Researcher: The binder is to cover a largely helical surface of FliS, a bacterial flagellar secretion chaperone.

The target's sequence is: MEANYFRYGETELKTSNPTKIILLLYDGAITFLKRSIEYAEKGDIKNKNIYANKARDIIVELNNSLNLEAGGEIARGLRRLYFFMDRHLMQASWNNDLKGLKDVAKLLASLREAWEDVYRQSPQIGSPDVTASRGITI

The starting minibinder, 75 residues long, is: MRTFKSIVARTSRRFKRKIRKIEKKFGKNSRRARRLRRRFRFFLLMAKLLAGVENFDDDDLDELEDMFEDLLDDD

The two are predicted to dock like this:
Amino acid sequence: MEANYFRYGETELKTSNPTKIILLLYDGAITFLKRSIEYAEKGDIKNKNIYANKARDIIVELNNSLNLEAGGEIARGLRRLYFFMDRHLMQASWNNDLKGLKDVAKLLASLREAWEDVYRQSPQIGSPDVTASRGITI
Amino acid sequence: MRTFKSIVARTSRRFKRKIRKIEKKFGKNSRRARRLRRRFRFFLLMAKLLAGVENFDDDDLDELEDMFEDLLDDD
């Protein structure tokens, strides 16, 4: 049984498993985007921007976690996808584009659900350097 | 006029042709064939994820073509 296999409810927060840390980052970014969307729907532009930028910070951390040398073309492809997400969030936030925020949130959620398949195809895709970071609230 | 769907369709055909050539030349179970099939699966995943985005401007399409070309190229 691999250490990254999900067990319901018991050790998830205490593990230093690289996959678990990455999934926590995805979940954080998704939560921030959902909050940004809620504020945008209320017309609260300041908080919409704050939470969009918090999600972008997490996407930067995901990008920084990639092992481009060992992860090969899959890691490079994922890096390009993270750049795409960041650019679209920047544009959506600047233009007050609620649909753009929702598009990126859907994309990030779908990638989160597919992460085990990505990791299985390239187990060296990332490293968990972000575990010591105080910039990510988990 | 290029579209996201046309780029995906063309890239998929190019992957399939390259996989057939590599499998014929090196064998279906060769490391080269397995690596190329893994990249094809990842391409299909990315195309599926991106299909949810309703509008792509020209800069988006340029970036997507570059991404897909990198996956096709052997390095």
């Amino acid at each position: 049984m691999e250490a990254n296999y999900f067990r319901y409810g018991e050790t998830e927060l205490k593990t230093s498993n690289p996959t678990k840390i990455i999934l926590l980052l995805y979940d954080g970014a998704i939560t921030f985007l959902k909050r940004s969307i809620e504020y945008a729907e209320k017309g609260d532009i300041k908080n919409k921007n704050i939470y969009a930028n918090k999600a972008r910070d997490i996407i930067v951390e995901l990008n920084n976690s990639l092992n481009l040398e060992a992860g090969g073309e899959i890691a490079r492809g994922l890096r390009r996808l993270y750049f795409f997400m960041d650019r679209h969030l920047m544009q959506a936030s600047w233009n007050n584009d609620l649909k753009g925020l929702k598009d990126v949130a859907k994309l990030l959620a779908s990638l989160r659900e597919a992460w085990e398949d990505v990791y299985r195809q390239s187990p060296q895709i990332g490293s968990p350097d972000v575990t010591a970071s105080r910039g990510i609230t988990i | 006029m290029r579209t996201f769907k046309s780029i995906v369709a063309r890239t998929s055909r190019r992957f399939k042709r390259k996989i057939r050539k590599i499998e014929k030349k090196f064998g279906k179970n060769s490391r080269r064939a397995r690596r190329l099939r893994r990249r094809f699966r990842f391409f299909l995943l990315m195309a599926k994820l991106l299909a949810g985005v309703e509008n792509f401007d020209d800069d988006d399409l340029d970036e997507l073509e570059d991404m897909f070309e990198d996956l096709l190229d052997d390095d």

Modeller: Every structure and outcome here is computed, not measured, and judged at the binding interface. Each round is compared with the incumbent, the best design so far. The starting design has no reliable modelled placement on FliS, so its residues have no known partners.

Researcher: Should I prioritize L45R with L71H, in the binder's second and third helices?

Modeller: No, predicted binding falls. The placement stays uncertain. Losing two leucines may remove useful hydrophobic surface, but neither replacement can be singled out.

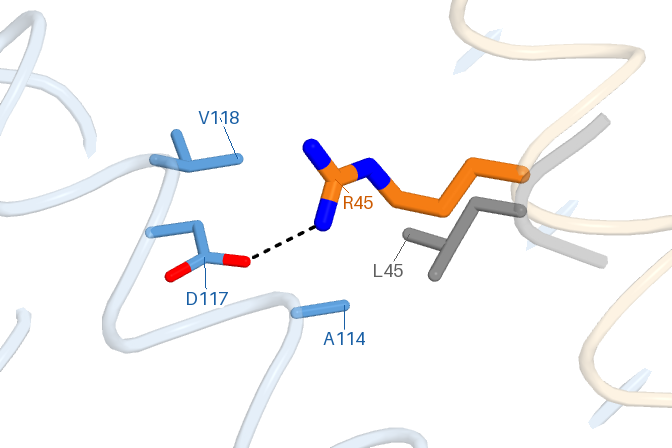
L45R near the target's Ala114, Asp117 and Val118, with the old side chain gray, the new one orange and target residues blue. In every panel, a dashed line is a polar contact in that particular model; a bond that most other predictions lack is treated as absent in the text.

Researcher: Identify the impact of F42Y in the second helix with D66E in the third.

Modeller: Predicted binding strength decreases. Both are conservative replacements, adding a hydroxyl and a methylene, and there are no trustworthy contacts to explain the drop.

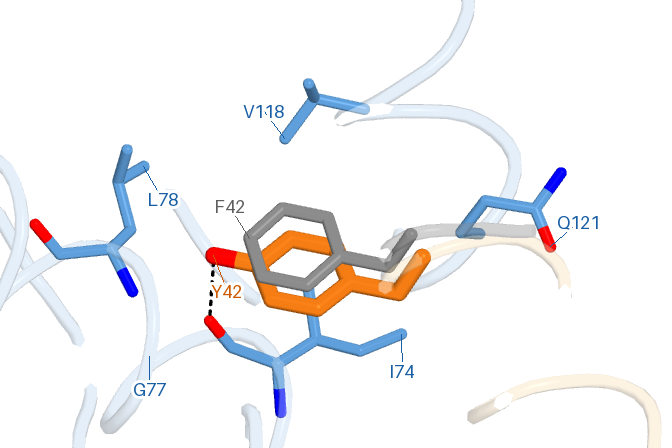
F42Y near the target's Ile74, Gly77, Leu78, Val118 and Gln121.

Researcher: Does R39F, in the second helix, make a better or a worse binder?

Modeller: A worse one, by prediction. An aromatic ring displaces a positive charge, but the complex is too uncertain to show why that hurts.

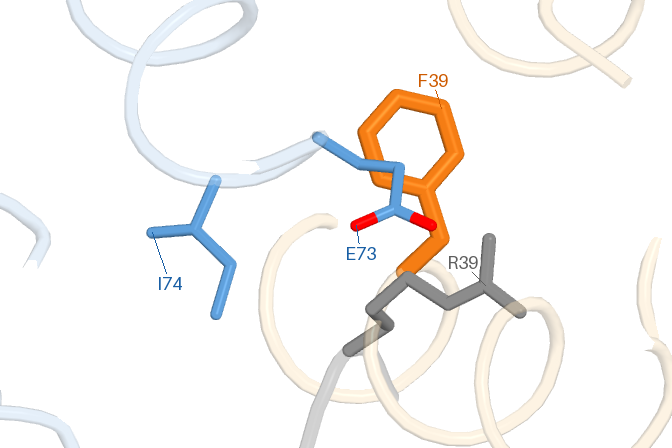
R39F near the target's Glu73 and Ile74.

Researcher: Is D60Q with D70A, both in the third helix, likely to gain or lose affinity?

Modeller: Neither; predicted affinity about holds. Removing two negative charges leaves the binder just as unsettled, and the incumbent stays.

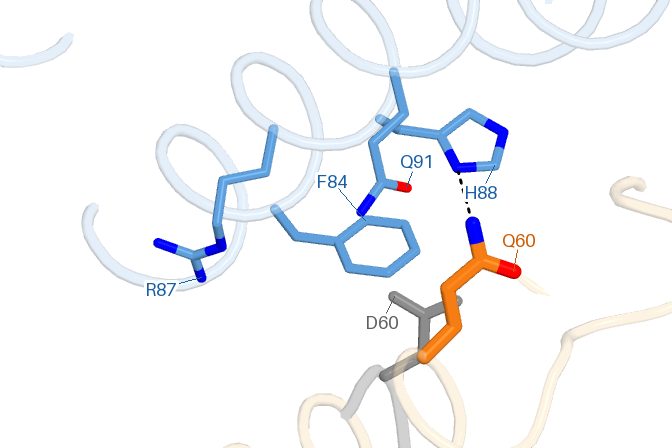
D60Q near the target's Phe84, Arg87, His88 and Gln91.

Researcher: Should I prioritize D70E alone?

Modeller: No particular reason to; predicted binding is about the same. The acid is longer, but still has no identifiable partner.

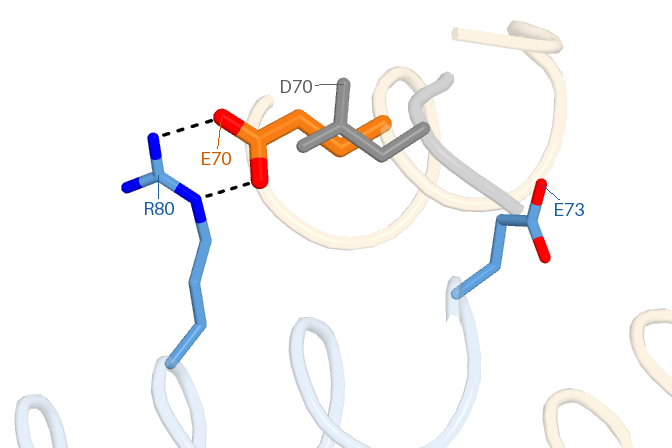
D70E near the target's Glu73 and Arg80.

Researcher: What is the impact of R38D with L50K, both in the second helix?

Modeller: Computed binding strength decreases. One reverses a charge and the other puts a charge where a hydrophobic side chain was. With no dependable placement, either could be responsible.

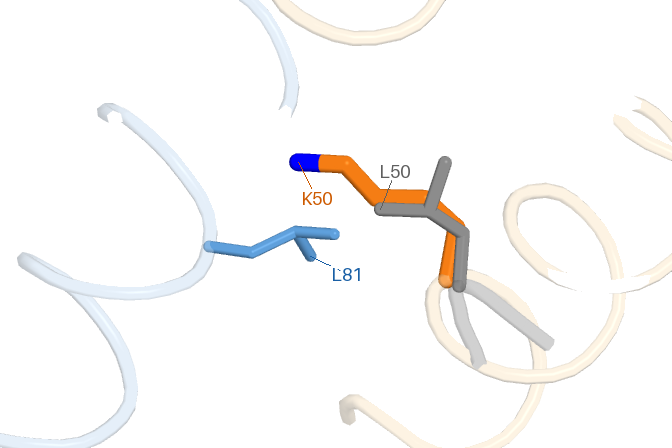
L50K near the target's Leu81, with the old binder laid onto the new pose.

Researcher: Does L64F, at a third-helix leucine with no established contacts, make a better or a worse binder?

Modeller: A better one, by prediction, and it becomes the incumbent. The binder now has a credible placement, with its Phe64 against the target's Phe84. Contact between the two rings probably helps anchor the helix.

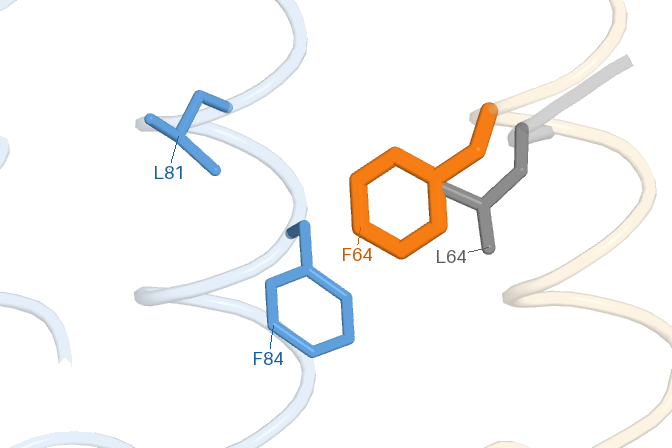
L64F beside the target's Leu81 and Phe84.

Researcher: Next come L49M and E54S. The binder's Leu49, in the second helix, rests on the target's Ser110 and Leu111, and Glu54, in the following loop, grazes the target's Lys99. Gain or loss?

Modeller: A large predicted gain in affinity, and both are carried forward. Met49 keeps the leucine's partners. Ser54 lies against Lys99 and hydrogen-bonds to the target's Asp103, with a backbone hydrogen bond as well, while the binder's Val53 gains the target's Leu107. Exchanging an acid for a small donor beside Asp103 plausibly helps, though methionine may contribute too.

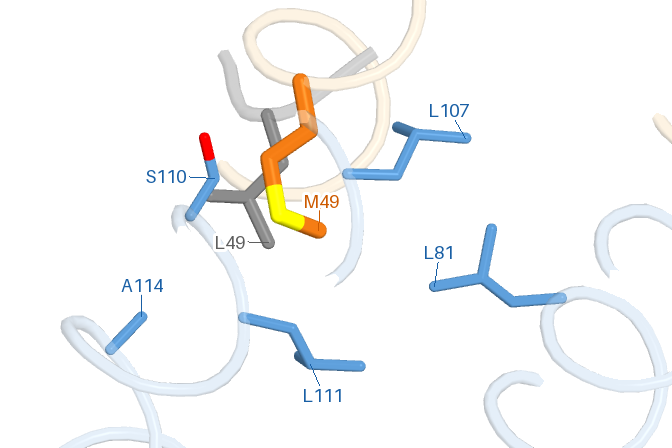
L49M among the target's Leu81, Leu107, Ser110, Leu111 and Ala114.

Researcher: The binder's Phe42 sits on the target's Ile74, Gly77 and Leu78. Should I prioritize F42E?

Modeller: No, predicted binding falls sharply, and the binder loses its defined placement. Glycine leaves room for a ring between those hydrophobic side chains, where a carboxylate would probably shed water with little in return.

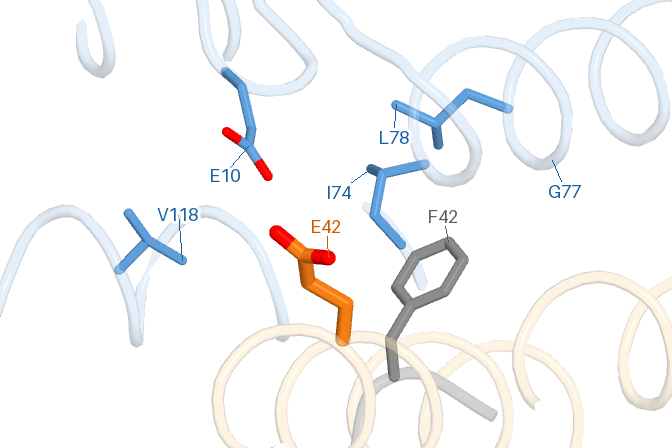
F42E near the target's Glu10, Ile74, Gly77, Leu78 and Val118.

Researcher: Identify the impact of S54K, replacing the serine that contacts the target's Lys99 and Asp103.

Modeller: Predicted binding strength decreases greatly. Lys54 only brushes those two, and the hydrogen bonds disappear. The binder's Met46, Val53 and Asp57 also lose the target's Leu81, Phe84 and Arg87, respectively. A long cation beside Lys99 may dislodge the loop, despite the nearby acid.

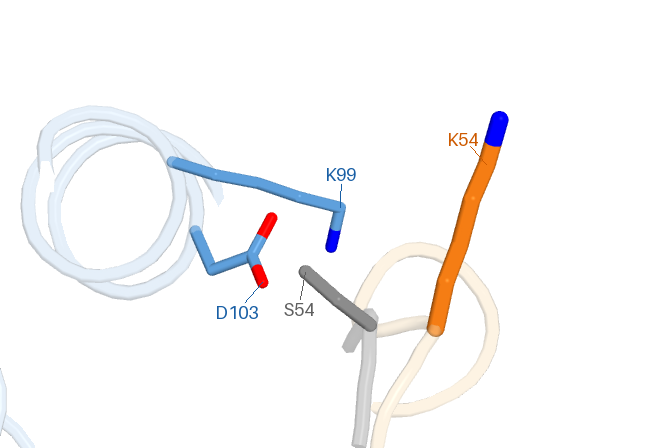
S54K beside the target's Lys99 and Asp103.

Researcher: In that loop, Val53 nestles against the target's Phe84, Asp103 and Leu107. Does V53R make a better or a worse binder?

Modeller: A far worse one, by prediction, with no reliable placement left. Arginine could in principle pair with Asp103, but is probably too long and polar for this partly hydrophobic spot.

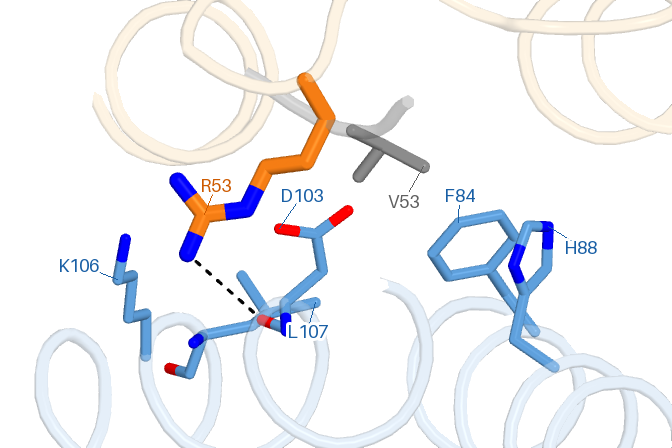
V53R near the target's Phe84, His88, Asp103, Lys106 and Leu107.

Researcher: Now G52L with D70E. The binder's Gly52, ending the second helix, just reaches the target's Asp103, and Asp70 forms a salt bridge with its Arg80. Gain or loss?

Modeller: A large expected loss of affinity. Leu52 meets the target's Lys106, and Glu70 bridges to both Arg76 and Arg80, but the binder's Arg38 and Arg41 lose their hydrogen bonds to the target's Gln121. Bulk at the glycine may shift the helix. D70E alone was neutral, though in a design with no settled placement, so the blame is uncertain.

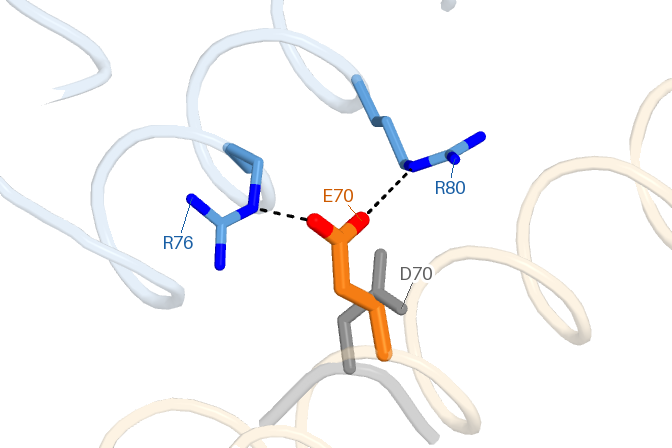
D70E beside the target's Arg76 and Arg80.

Researcher: The binder's Arg39 leans on the target's Glu73, and its third-helix Glu63 pairs with Arg80. Should I prioritize R39V with E63R?

Modeller: No, predicted binding falls steeply and the placement becomes unreliable. Arg63 would face another positive charge, while valine gives up a long cation near an acid. Either could matter.

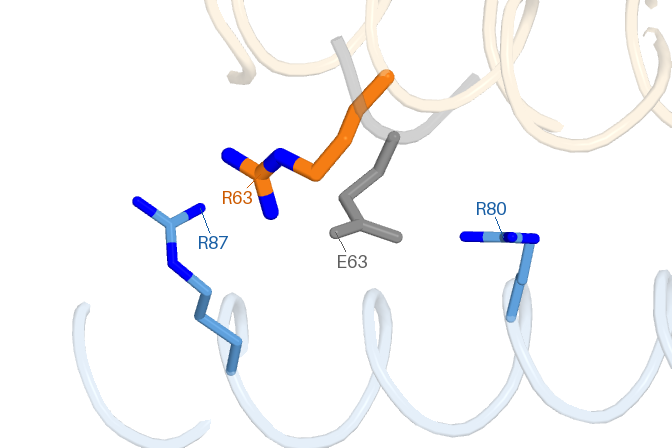
E63R near the target's Arg80 and Arg87, with the variant laid onto the earlier design's pose.

Researcher: What is the impact of M49S with L71P? The binder's Met49 covers the target's Ser110 and Leu111, and Leu71 touches its Glu73.

Modeller: Computed binding strength decreases greatly, leaving no trustworthy contacts. Serine probably cannot fill the methionine's space, and proline may disrupt the third helix; their effects cannot be separated.

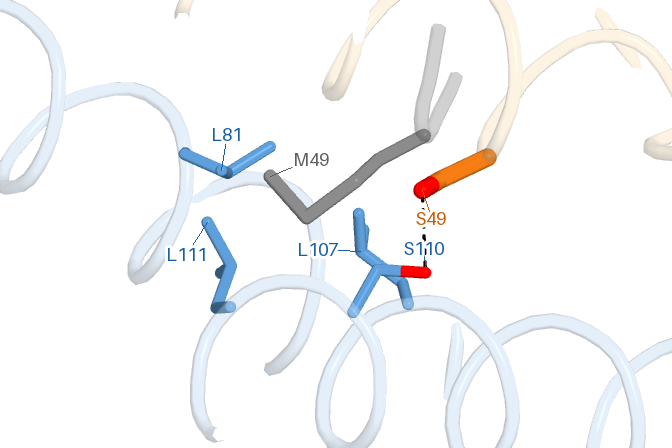
M49S near the target's Leu81, Leu107, Ser110 and Leu111.

Researcher: The binder's Ser54 still touches the target's Lys99 and hydrogen-bonds to Asp103. Does S54H make a better or a worse binder?

Modeller: A better one, by prediction, and the new incumbent. His54 keeps both hydrogen bonds and lies against Asp103 as well as Lys99, although the binder's Arg38 loses its bond to the backbone of the target's Gln121. The compact ring seems to add contact without sacrificing hydrogen bonding.

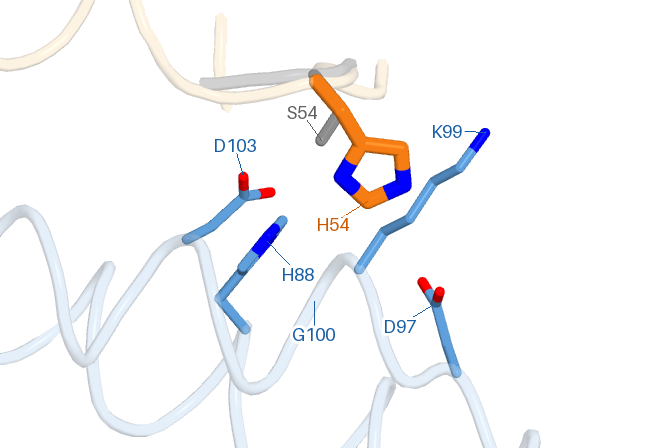
S54H among the target's His88, Asp97, Lys99, Gly100 and Asp103.

Researcher: Consider L45I with D57T. The binder's Leu45 rests on the target's Ala114, and Asp57, in the loop, forms a salt bridge with its Arg87. Gain or loss?

Modeller: A predicted gain in affinity, so both are kept. Ile45 contacts the target's Asp117 and Val118, while Thr57 gives up the bridge and skims Gln91. The binder's Arg38 regains its bond to Gln121, Arg39 reaches Ile74, and Arg41 pairs with Asp117. The second helix seems better seated, but neither replacement is tested alone.

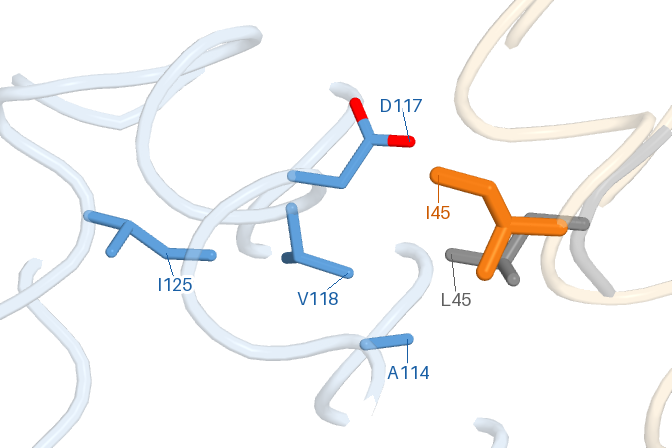
L45I near the target's Ala114, Asp117, Val118 and Ile125.

Researcher: Should I prioritize H54Y, replacing the histidine that touches the target's Lys99 and hydrogen-bonds to Asp103?

Modeller: No, predicted binding falls sharply. Tyr54 makes only glancing contact with the target's His88, Lys99 and Asp103. The hydrogen bonds go, and the binder's Val53 loses Phe84. Like lysine, tyrosine may be too long to let the loop sit close.

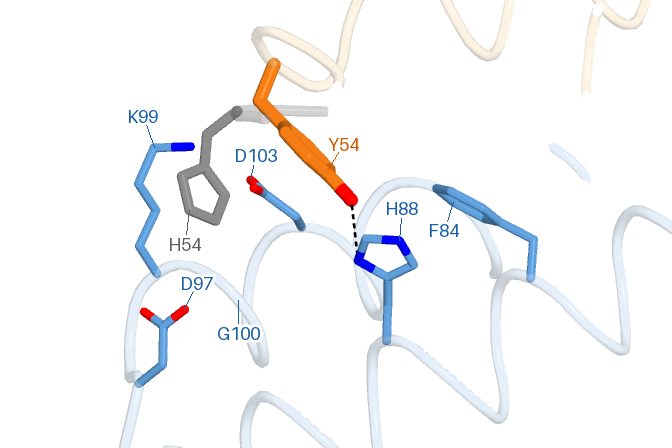
H54Y near the target's Phe84, His88, Asp97, Lys99, Gly100 and Asp103.

Researcher: Which design is best overall?

Modeller: The one carrying L45I, L49M, E54H, D57T and L64F. It has a confidently modelled interface and is predicted to bind far better than the start.

Its sequence is: MRTFKSIVARTSRRFKRKIRKIEKKFGKNSRRARRLRRRFRFFLIMAKMLAGVHNFTDDDLDEFEDMFEDLLDDD

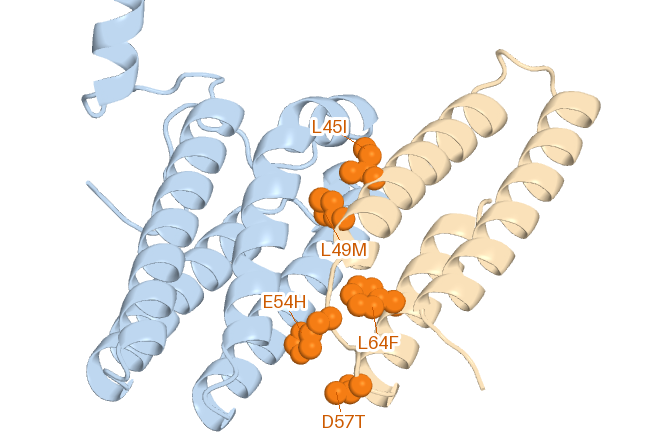
The final complex, with the target pale blue, the binder pale orange and side chains that differ from the start as orange spheres.

Researcher: What does this target want from a binder?

Modeller: The predictions favor a hydrophobic center. The binder's Phe42 covers the target's Ile74, Gly77, Leu78 and Val118, while Phe64 and the compact Val53 meet Phe84. Ile45, Met46, Met49 and Leu50 extend the nonpolar face across Val118, Leu81, Leu111 and Leu107, though their individual contributions are untested. Binder position 54 favors a modestly sized hydrogen-bonding residue for the target's Asp103, histidine ahead of serine.

Around the edge, the model pairs binder arginines at 38, 39 and 41 with the target's Gln121, Glu73 and Asp117, and binder acids at 60, 63 and 70 with its Arg87 and Arg80. Not every bridge appears necessary, since Asp57's is lost in an improved design.

The predictions argue most clearly against glutamate at binder position 42, arginine at 53, and lysine or tyrosine at 54. Paired replacements also suggest caution with bulk at 52, a positive charge at 63, serine at 49 and proline at 71.